The binder covers a mixed patch of its target, where strand edges meet several loops and one helix adds a residue at the rim. Acidic side chains line one side, a lysine and an arginine lie on another, and between them are a few greasy side chains and a good deal of exposed backbone. The target is a CHRD domain-containing protein from Cytophagales, and the chain shown may be only one of its domains. Structures and outcomes here are all computed from predicted interfaces; nothing has been measured.

Target sequence: MKQLMGFLILAGLAISCQKNEIVTSELTGNQTTYALQQSSQYSVSGTVVFNERKDGKINAVIKLEGLHEDLKLPVHLHLGNIGTTGADVALLLNPVDGITGKSETNFNQLADESAIDYKRLINLEACVKIHLGDTGADRDVVLAAGNIGSSVSVSTPGGRVGIAVCKSE

Starting binder, a 66-residue minibinder: QYIFPYQALAEKGASKKAVEQYKRILKKYRRLKKLNKKKPSPNYEDEIRLLENTFKYYYLKYFEGQ

Predicted structure:
């Protein structure tokens, strides 16, 4: 009976079928995906995925492509859409690791300590911007950006969950 | 690290409300750091990182002009 080797392989396959196990097991299943579009001469783009956690927090996962630098890229959650000049920074999410292109943040408050949950976030007039740096000229370089929540505009039907958003629930 | 004394915030013209918020989050940060050192927790680590981002927000807003 060659079951030990076979059982170990099957156990390994079961584990690999749980892609992001920590995120999946702690999630309600409500999820929304927003595009982060190239916003500079640098070919950087990606997604931000908001998941509702069972503990009431929001899980935000950013994945960028086209970046292979040993940098920490600031991530701003702004009130208002991308085109809003002087938009308030509602929260600084965890920076993107320039080598992996990834960032993960868990939160239930904005920077002013006001409460936020998944349902409020996906209805918030906001955007996400990935900056090249925190200070100087690099602060003014937005590598990638995307409207989220109600800023994902539709002029008629489709609403804030409309056209470009991956549904969750 | 972007942590600074709350008095510097007042000197930059922050409202009394903003200064009191900063004092509260600074106290919470120190408590969470102590708790996480004693008994590490992913929840404490998440909260600590979020507060560190919040300190950076206050620094950039009042010392860098946003």
């Amino acid at each position: 009976m060659k079951q030990l080797m076979g059982f170990l392989i099957l156990a390994g396959l079961a584990i690999s079928c749980q892609k992001n196990e920590i995120v999946t097991s702690e999630l309600t299943g409500n999820q929304t995906t927003y595009a982060l579009q190239q916003s500079s001469q640098y070919s950087v783009s990606g997604t931000v995925v908001f998941n509702e956690r069972k503990d009431g927090k929001i899980n935000a996962v950013i994945k960028l492509e086209g970046l292979h630098e040993d940098l920490k890229l600031p991530v701003h959650l702004h009130l208002g859409n991308i085109g809003t000049t002087g938009a308030d920074v509602a929260l600084l999410l965890n920076p993107v690791d320039g080598i992996t292109g990834k960032s993960e943040t868990n939160f239930n408050q904005l920077a002013d300590e006001s409460a936020i949950d998944y349902k409020r976030l996906i209805n918030l007039e906001a955007c996400v911007k990935i900056h090249l740096g925190d200070t100087g000229a690099d602060r003014d370089v937005v590598l990638a950006a995307g409207n989220i929540g109600s800023s994902v505009s539709v002029s008629t039907p489709g609403g804030r969950v409309g056209i470009a958003v991956c549904k969750s629930e | 690290q972007y942590i600074f004394p709350y008095q510097a915030l007042a000197e930059k013209g922050a409202s009394k409300k903003a200064v009191e918020q900063y004092k509260r989050i600074l106290k919470k940060y120190r408590r969470l750091k102590k708790l996480n050192k004693k008994k590490p927790s992913p929840n404490y680590e998440d909260e600590i990182r979020l507060l560190e981002n919040t300190f950076k927000y206050y620094y950039l807003k009042y010392f860098e002009g946003q």

The starting binder meets this patch with its second and third helices and its C-terminal tail. On helix 2, the side chain of Gln21 hydrogen-bonds to the backbone of the target's Asp112, Arg24 forms a salt bridge with the target's Glu113, and Ile25 rests against that same glutamate. Helix 3 does most of the work. Its Asp46 hydrogen-bonds to target Asn106, Leu50 lies against target Leu91 and Phe107, and Asn53 bonds to the backbone of Leu92 and to Asn94. Further along, Thr54 touches target Ala111, Lys56 pairs with target Asp134, and Tyr57 covers target Val89, Leu92 and Ala111. In the tail, Glu64 sits against target Thr135 and its backbone bonds to target Arg139. This is the first working design.

Trial 1 combines three mutations: isoleucine 25 to threonine on helix 2, and asparagine 43 to leucine and glutamate 47 to methionine on helix 3. The set ranks far lower than the working design, which stays in place. Ile25 had leaned on target Glu113, while Asn43 and Glu47 only grazed the target around Lys57. The variant gives no trustworthy bound arrangement, so there are no new contacts to compare. One plausible factor is that two greasy side chains replace polar ones beside charged target residues, but the three changes cannot be separated.

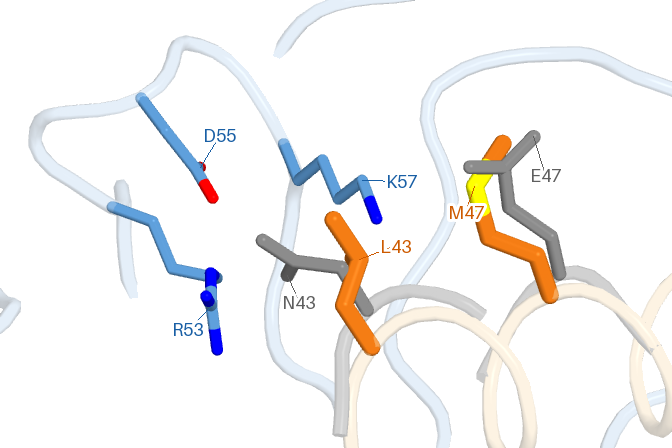
Asparagine 43 to leucine and glutamate 47 to methionine, laid onto the earlier design's pose, near target Arg53, Asp55 and Lys57; old side chains are gray, new ones orange and target residues blue. Each close-up shows one of several predicted models, with close polar atoms joined by dashes; the discussion ignores those that don't recur across predictions.

Trial 2 makes glutamine 21 to asparagine, isoleucine 25 to phenylalanine and leucine 50 to phenylalanine. It is far inferior by the score, and the working design is kept. Gln21 had reached the backbone of target Asp112, Ile25 had touched target Glu113, and Leu50 had filled the space by target Leu91 and Phe107. No reliable pose replaces them. The set shortens one polar side chain and enlarges two greasy ones, and a poor fit in size may be the problem, though nothing shows which mutation matters most.

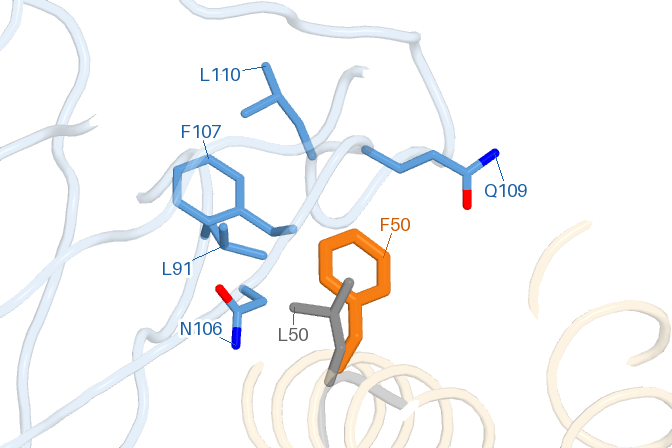
Leucine 50 to phenylalanine, laid onto the earlier design's pose, with target Leu91, Asn106, Phe107, Gln109 and Leu110.

Trial 3 brings together asparagine 43 to tyrosine, aspartate 46 to tyrosine and glutamate 64 to histidine. The result ranks far worse, so the working design does not change. Asp46 had held target Asn106 through a hydrogen bond, and Glu64 had sat against target Thr135 in the tail; Asn43 had made only slight contact. The prediction again fails to settle on a way of binding. Losing the small, charged Asp46 to a bulky aromatic ring is a likely contributor, but the other two changes are mixed in with it.

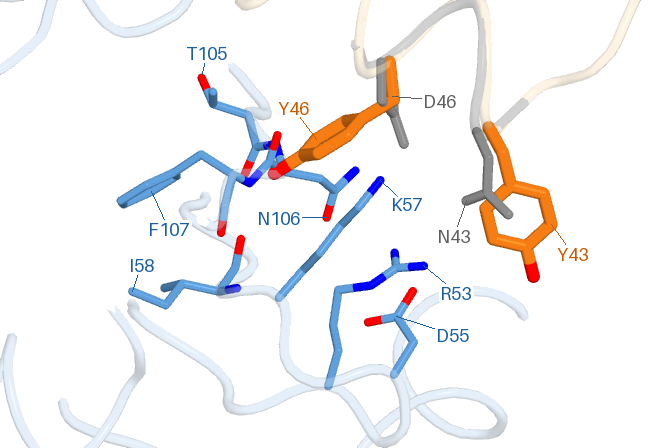
Asparagine 43 to tyrosine and aspartate 46 to tyrosine, laid onto the earlier design's pose, with target Arg53, Asp55, Lys57, Ile58, Thr105, Asn106 and Phe107.

Trial 4 is a single mutation on helix 3, arginine 49 to lysine. It ranks level with the working design and is not carried forward. Arg49 has only marginal contact with target Asn94, and Lys49 rests against it a little more fully. Both side chains are long and positively charged, which probably explains why so little changes.

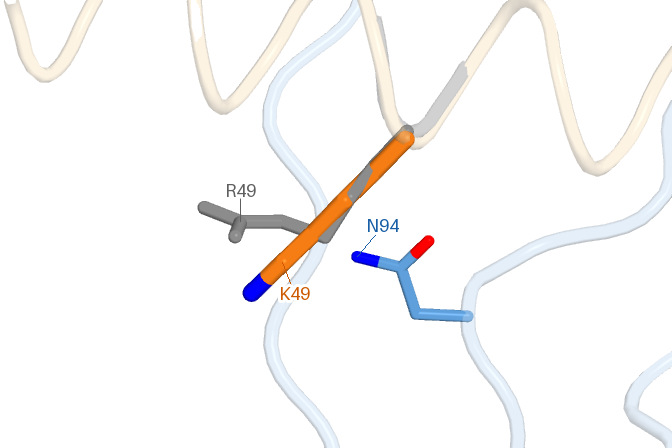
Arginine 49 to lysine beside target Asn94.

Trial 5 pairs leucine 50 to glutamine with asparagine 53 to glutamate. The pair ranks far lower, and the working design remains. Leu50 had covered target Leu91 and Phe107, while the side chain of Asn53 had bonded to the backbone of target Leu92 and to Asn94. Neither new side chain has a dependable position at the interface. The pair swaps a greasy contact for a polar group and puts a negative charge where a neutral one had been; either could hurt, and the trial does not say which does.

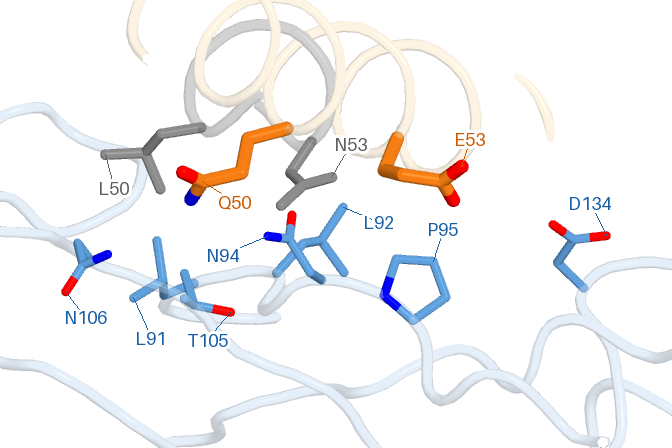
Leucine 50 to glutamine and asparagine 53 to glutamate, with target Leu91, Leu92, Asn94, Pro95, Thr105, Asn106 and Asp134.

Trial 6 changes glutamate 47 to arginine and arginine 49 to threonine. Together they rank worse, though the drop is smaller than in the trials that lose the pose, and the working design holds its place. Glu47 had grazed target Lys57; Arg47 turns up near target Gln109 instead. Thr49 keeps a faint contact with target Asn94. Around them, the binder's Asp46 gives up its hydrogen bond to target Asn106 for a salt bridge with target Lys57, and Asn53 no longer rests on target Leu92. Lys28 gains a salt bridge with target Glu113, but that does not make up the difference. A positive charge at 47 probably suits a neighborhood containing Lys57 poorly.

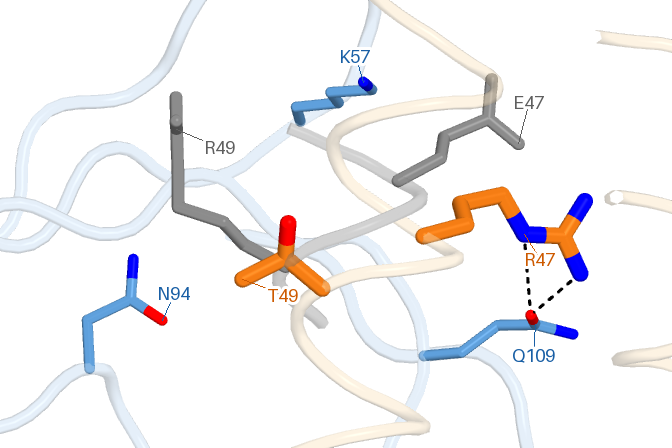
Glutamate 47 to arginine and arginine 49 to threonine, with target Lys57, Asn94 and Gln109.

Trial 7 tests threonine 54 to serine. It ranks about equal to the working design, which is retained. Thr54 touches target Ala111, and Ser54, one methyl group smaller, has no lasting contact with the target. The threonine's small contact therefore seems to contribute little to the prediction.

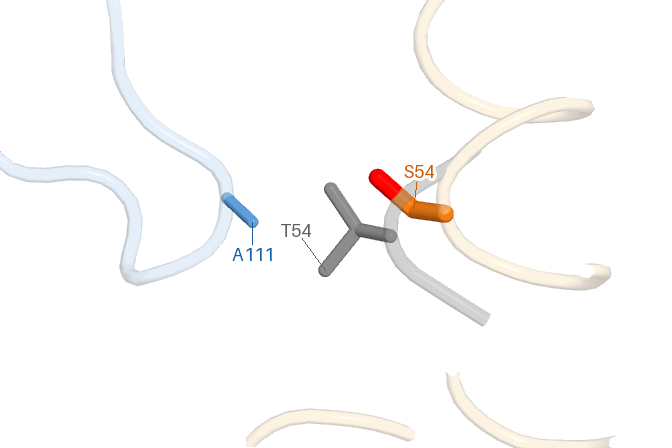
Threonine 54 to serine beside target Ala111.

Trial 8 returns to position 49 with arginine 49 to valine. The ranking is essentially unchanged, and the working design stays. Val49 grazes target Asn94 much as Arg49 did, although Lys56 loses its contact with target Asp134. Even removing the charge makes no visible difference, which suggests that this position lies at the margin of the interface.

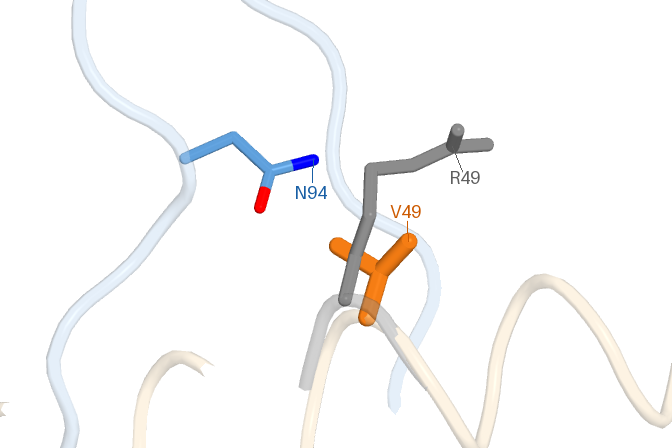
Arginine 49 to valine beside target Asn94.

Trial 9 joins isoleucine 25 to histidine, asparagine 43 to aspartate and arginine 49 to threonine. The trio neither gains nor loses rank to speak of, and the working design is kept. His25 still rests against target Glu113, Asp43 grazes target Arg53, and Thr49 barely reaches target Asn94; Asp46 loses its packing against target Asn106. All three positions seem able to take these polar side chains, at least together. Threonine 49 was also part of trial 6, so its presence in a neutral set points toward arginine 47 as the likelier cause of that drop, without proving it.

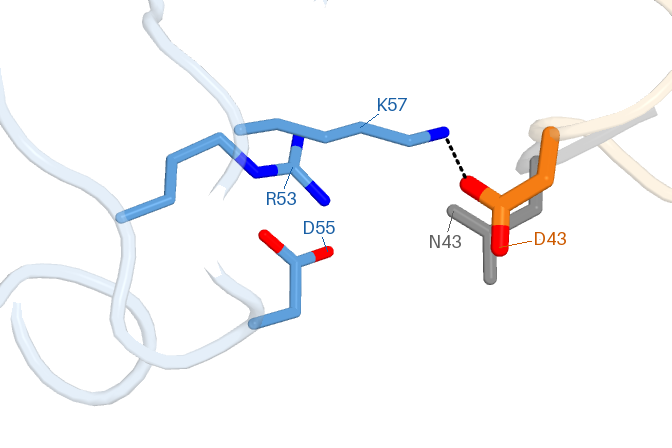
Asparagine 43 to aspartate, with target Arg53, Asp55 and Lys57.

Trial 10 makes one mutation on helix 2, glutamine 21 to arginine. It ranks higher than the working design and becomes the new one. Gln21 bonded to the backbone of target Asp112 and rested on that residue. Arg21 keeps both contacts and also reaches target Glu113. The likely reason is charge: a long, positive side chain suits a spot with two acidic residues better than a neutral one does.

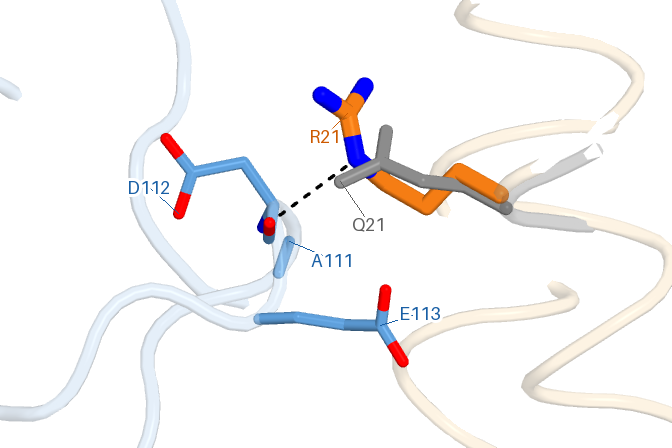
Glutamine 21 to arginine, with target Ala111, Asp112 and Glu113.

Trial 11, on this new background, is arginine 49 to glutamine. It ranks on a par with the working design, which therefore stands. Arg49 now lies against target Asn94, and Gln49 only brushes it. Losing that contact costs nothing visible, in keeping with the other substitutions seen here.

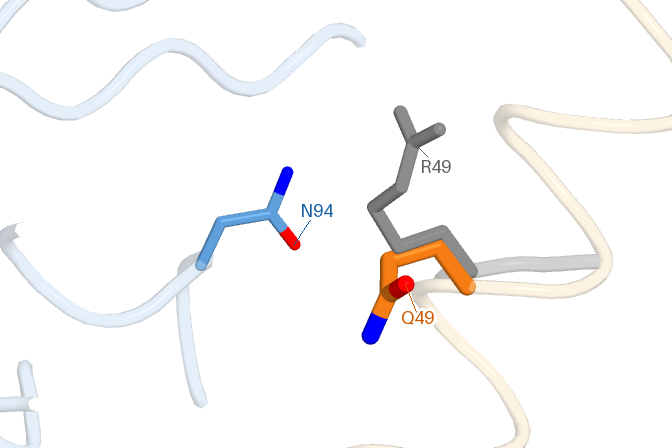
Arginine 49 to glutamine beside target Asn94.

Trial 12 replaces a polar residue in the middle of helix 3, asparagine 53 to phenylalanine. It ranks far worse, and the working design is unchanged. Asn53 had bonded through its side chain to the backbone of target Leu92 and to Asn94, while also resting on Leu92. With Phe53 the model finds no convincing pose. A large ring that cannot form those hydrogen bonds is a reasonable explanation, and here no second mutation shares the blame.

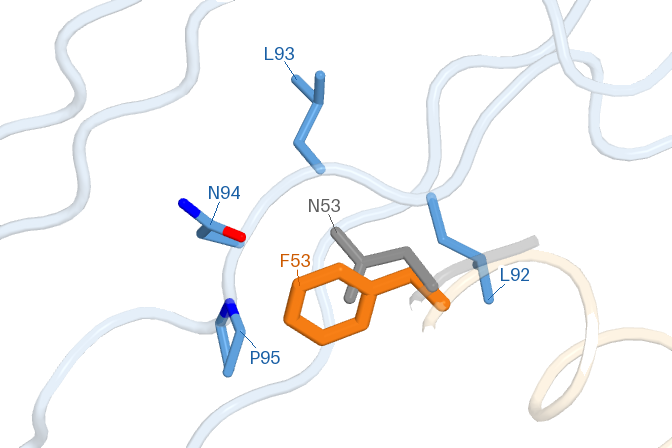
Asparagine 53 to phenylalanine, with target Leu92, Leu93, Asn94 and Pro95.

Trial 13 changes tyrosine 57 to histidine, further along the same helix. It is superior by the score and becomes the working design. His57 covers target Val89 and Leu92 just as Tyr57 did, and in the tail Gln66 picks up a hydrogen bond to target Arg139. Histidine is smaller but still aromatic and flat, which may be why the contact survives. The contacts do not clearly explain why the design improves.

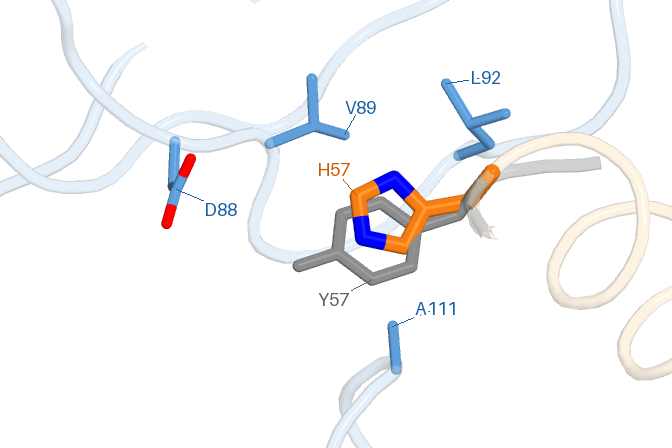
Tyrosine 57 to histidine, with target Asp88, Val89, Leu92 and Ala111.

Trial 14 combines tyrosine 6 to alanine on helix 1, lysine 39 to glutamate in a loop and leucine 50 to asparagine on helix 3. The set ranks better and is carried forward as the working design. Positions 6 and 39 have no steady contact with the target before or after. At 50, leucine's greasy contact with target Leu91 and Phe107 gives way to a side-chain hydrogen bond from Asn50 to the backbone of target Asn106. Two other contacts disappear: the salt bridge between Glu47 and target Lys57, and the bond from Asn53 to the backbone of target Leu92. A polar side chain that satisfies exposed backbone may account for the gain, but the mutations away from the interface could also contribute.

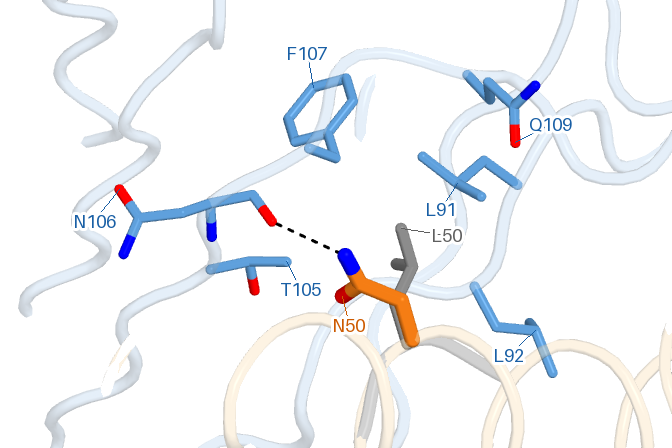
Leucine 50 to asparagine, with target Leu91, Leu92, Thr105, Asn106, Phe107 and Gln109.

Trial 15 tests aspartate 46 to leucine. It ranks far lower, leaving the working design as it was. Asp46 had both bonded to and rested against target Asn106; Leu46 yields no believable pose. Leucine cannot form that hydrogen bond, which is the simplest reading of the loss.

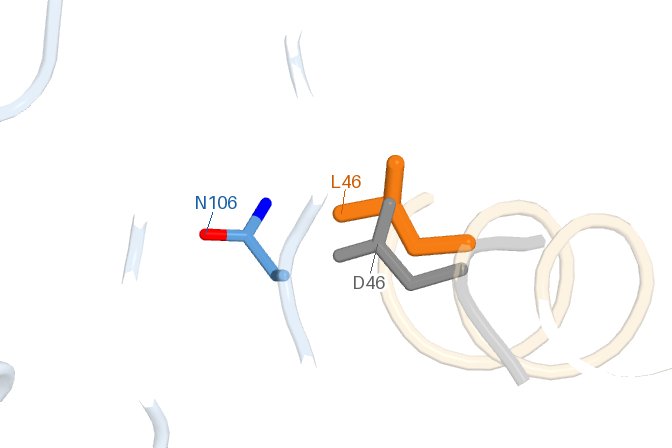
Aspartate 46 to leucine, laid onto the earlier design's pose, beside target Asn106.

Trial 16 pairs glutamate 47 to aspartate with threonine 54 to leucine. The pair ranks higher and becomes the working design. Glu47 had made only slight contact with target Lys57, whereas Asp47 forms a salt bridge with it. Thr54 had just touched target Ala111, and Leu54 now rests firmly against it. Ile25 loses its contact with target Glu113, evidently at no net cost. Opposite charges at 47 and more greasy surface at 54 both fit their surroundings, but the trial cannot divide the gain between them.

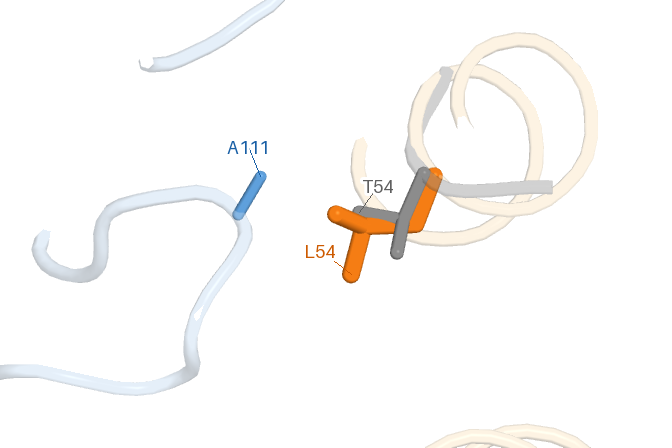
Threonine 54 to leucine beside target Ala111.

Trial 17 changes leucine 60 to glutamine, near the end of helix 3. It is far inferior by the score, so the working design is retained. Leu60 rested against target Asp134; Gln60 forms a hydrogen bond with it, and Glu64 gains a salt bridge with target Arg139. Against that, Lys56, Glu64 and Gln66 lose their packing against target Asp134, Thr135 and Arg139. The loss of greasy bulk may loosen this end of the interface, but the contacts alone do not explain so large a fall.

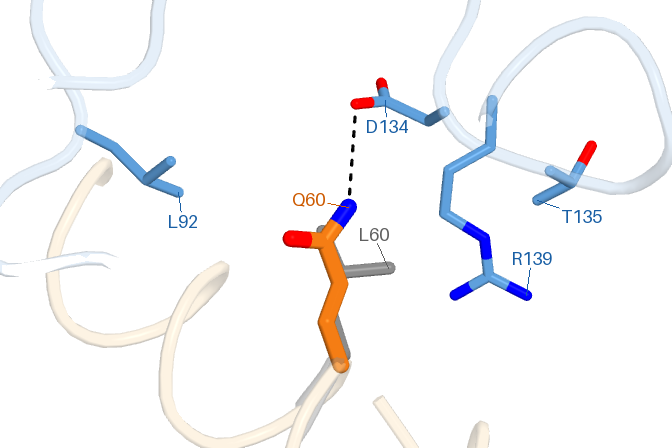
Leucine 60 to glutamine, with target Leu92, Asp134, Thr135 and Arg139.

Trial 18 makes aspartate 47 to glutamate, arginine 49 to lysine and asparagine 50 to leucine. The set ranks far worse, and the working design stands. Glu47 only grazes target Lys57 where Asp47 had formed a salt bridge, and Leu50 rests against target Phe107 instead of bonding to the backbone of Asn106. Asn53 regains its bond to the backbone of target Leu92, without rescuing the design. Lys49 was neutral alone in an earlier background, so the loss of polar contacts at 47 and 50 is the likelier cause, though the two remain unseparated.

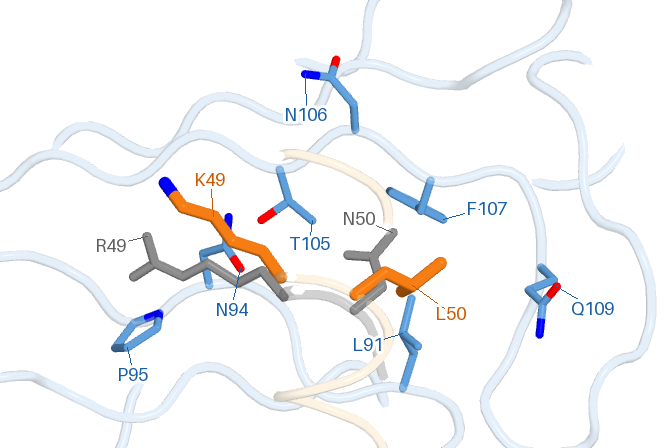
Asparagine 50 to leucine and arginine 49 to lysine, with target Leu91, Asn94, Pro95, Thr105, Asn106, Phe107 and Gln109.

The best design of the run is therefore the one from trial 16, which is predicted to rank far better than the starting binder.

Final binder: QYIFPAQALAEKGASKKAVERYKRILKKYRRLKKLNKKEPSPNYEDDIRNLENLFKHYYLKYFEGQ

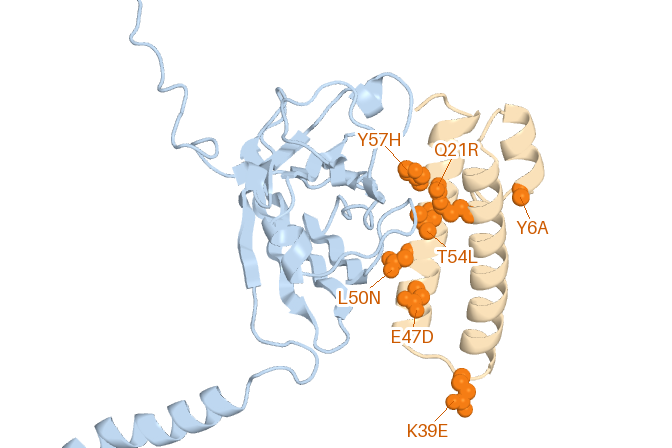
The whole final complex, with the target in pale blue, the binder in pale orange and the side chains that differ from the start as orange spheres.

What the predictions favor is a binder that matches this patch residue by residue. Facing the target's acidic Asp112 and Glu113, helix 2 does best with a long, positive side chain at 21, and Arg24 beside it makes a salt bridge of its own. On helix 3, position 46 wants its aspartate, which holds target Asn106; leucine there loses the pose. Position 53 wants asparagine, and a bulky phenylalanine fails.

Position 47 appears to want a negative charge facing target Lys57, with aspartate making the firmer contact, and position 50 appears to favor asparagine, which reaches the target's backbone. Both lessons come from combined mutations, so they are less certain. Glutamine at 50 failed alongside a change at 53, so polarity alone is no guarantee.

Greasy or flat side chains belong in fewer places. Leucine at 60 matters greatly, leucine at 54 probably helps against target Ala111, and histidine at 57 is preferred to tyrosine over target Val89 and Leu92. Lys56, paired with target Asp134, was never varied, and neither was Arg24, so their value is inferred from contacts alone. Position 49 accepts almost anything tried and is a poor place to look for gains. The main things to avoid are greasy or oversized side chains where helix 3 makes its hydrogen bonds, and positive charge next to target Lys57.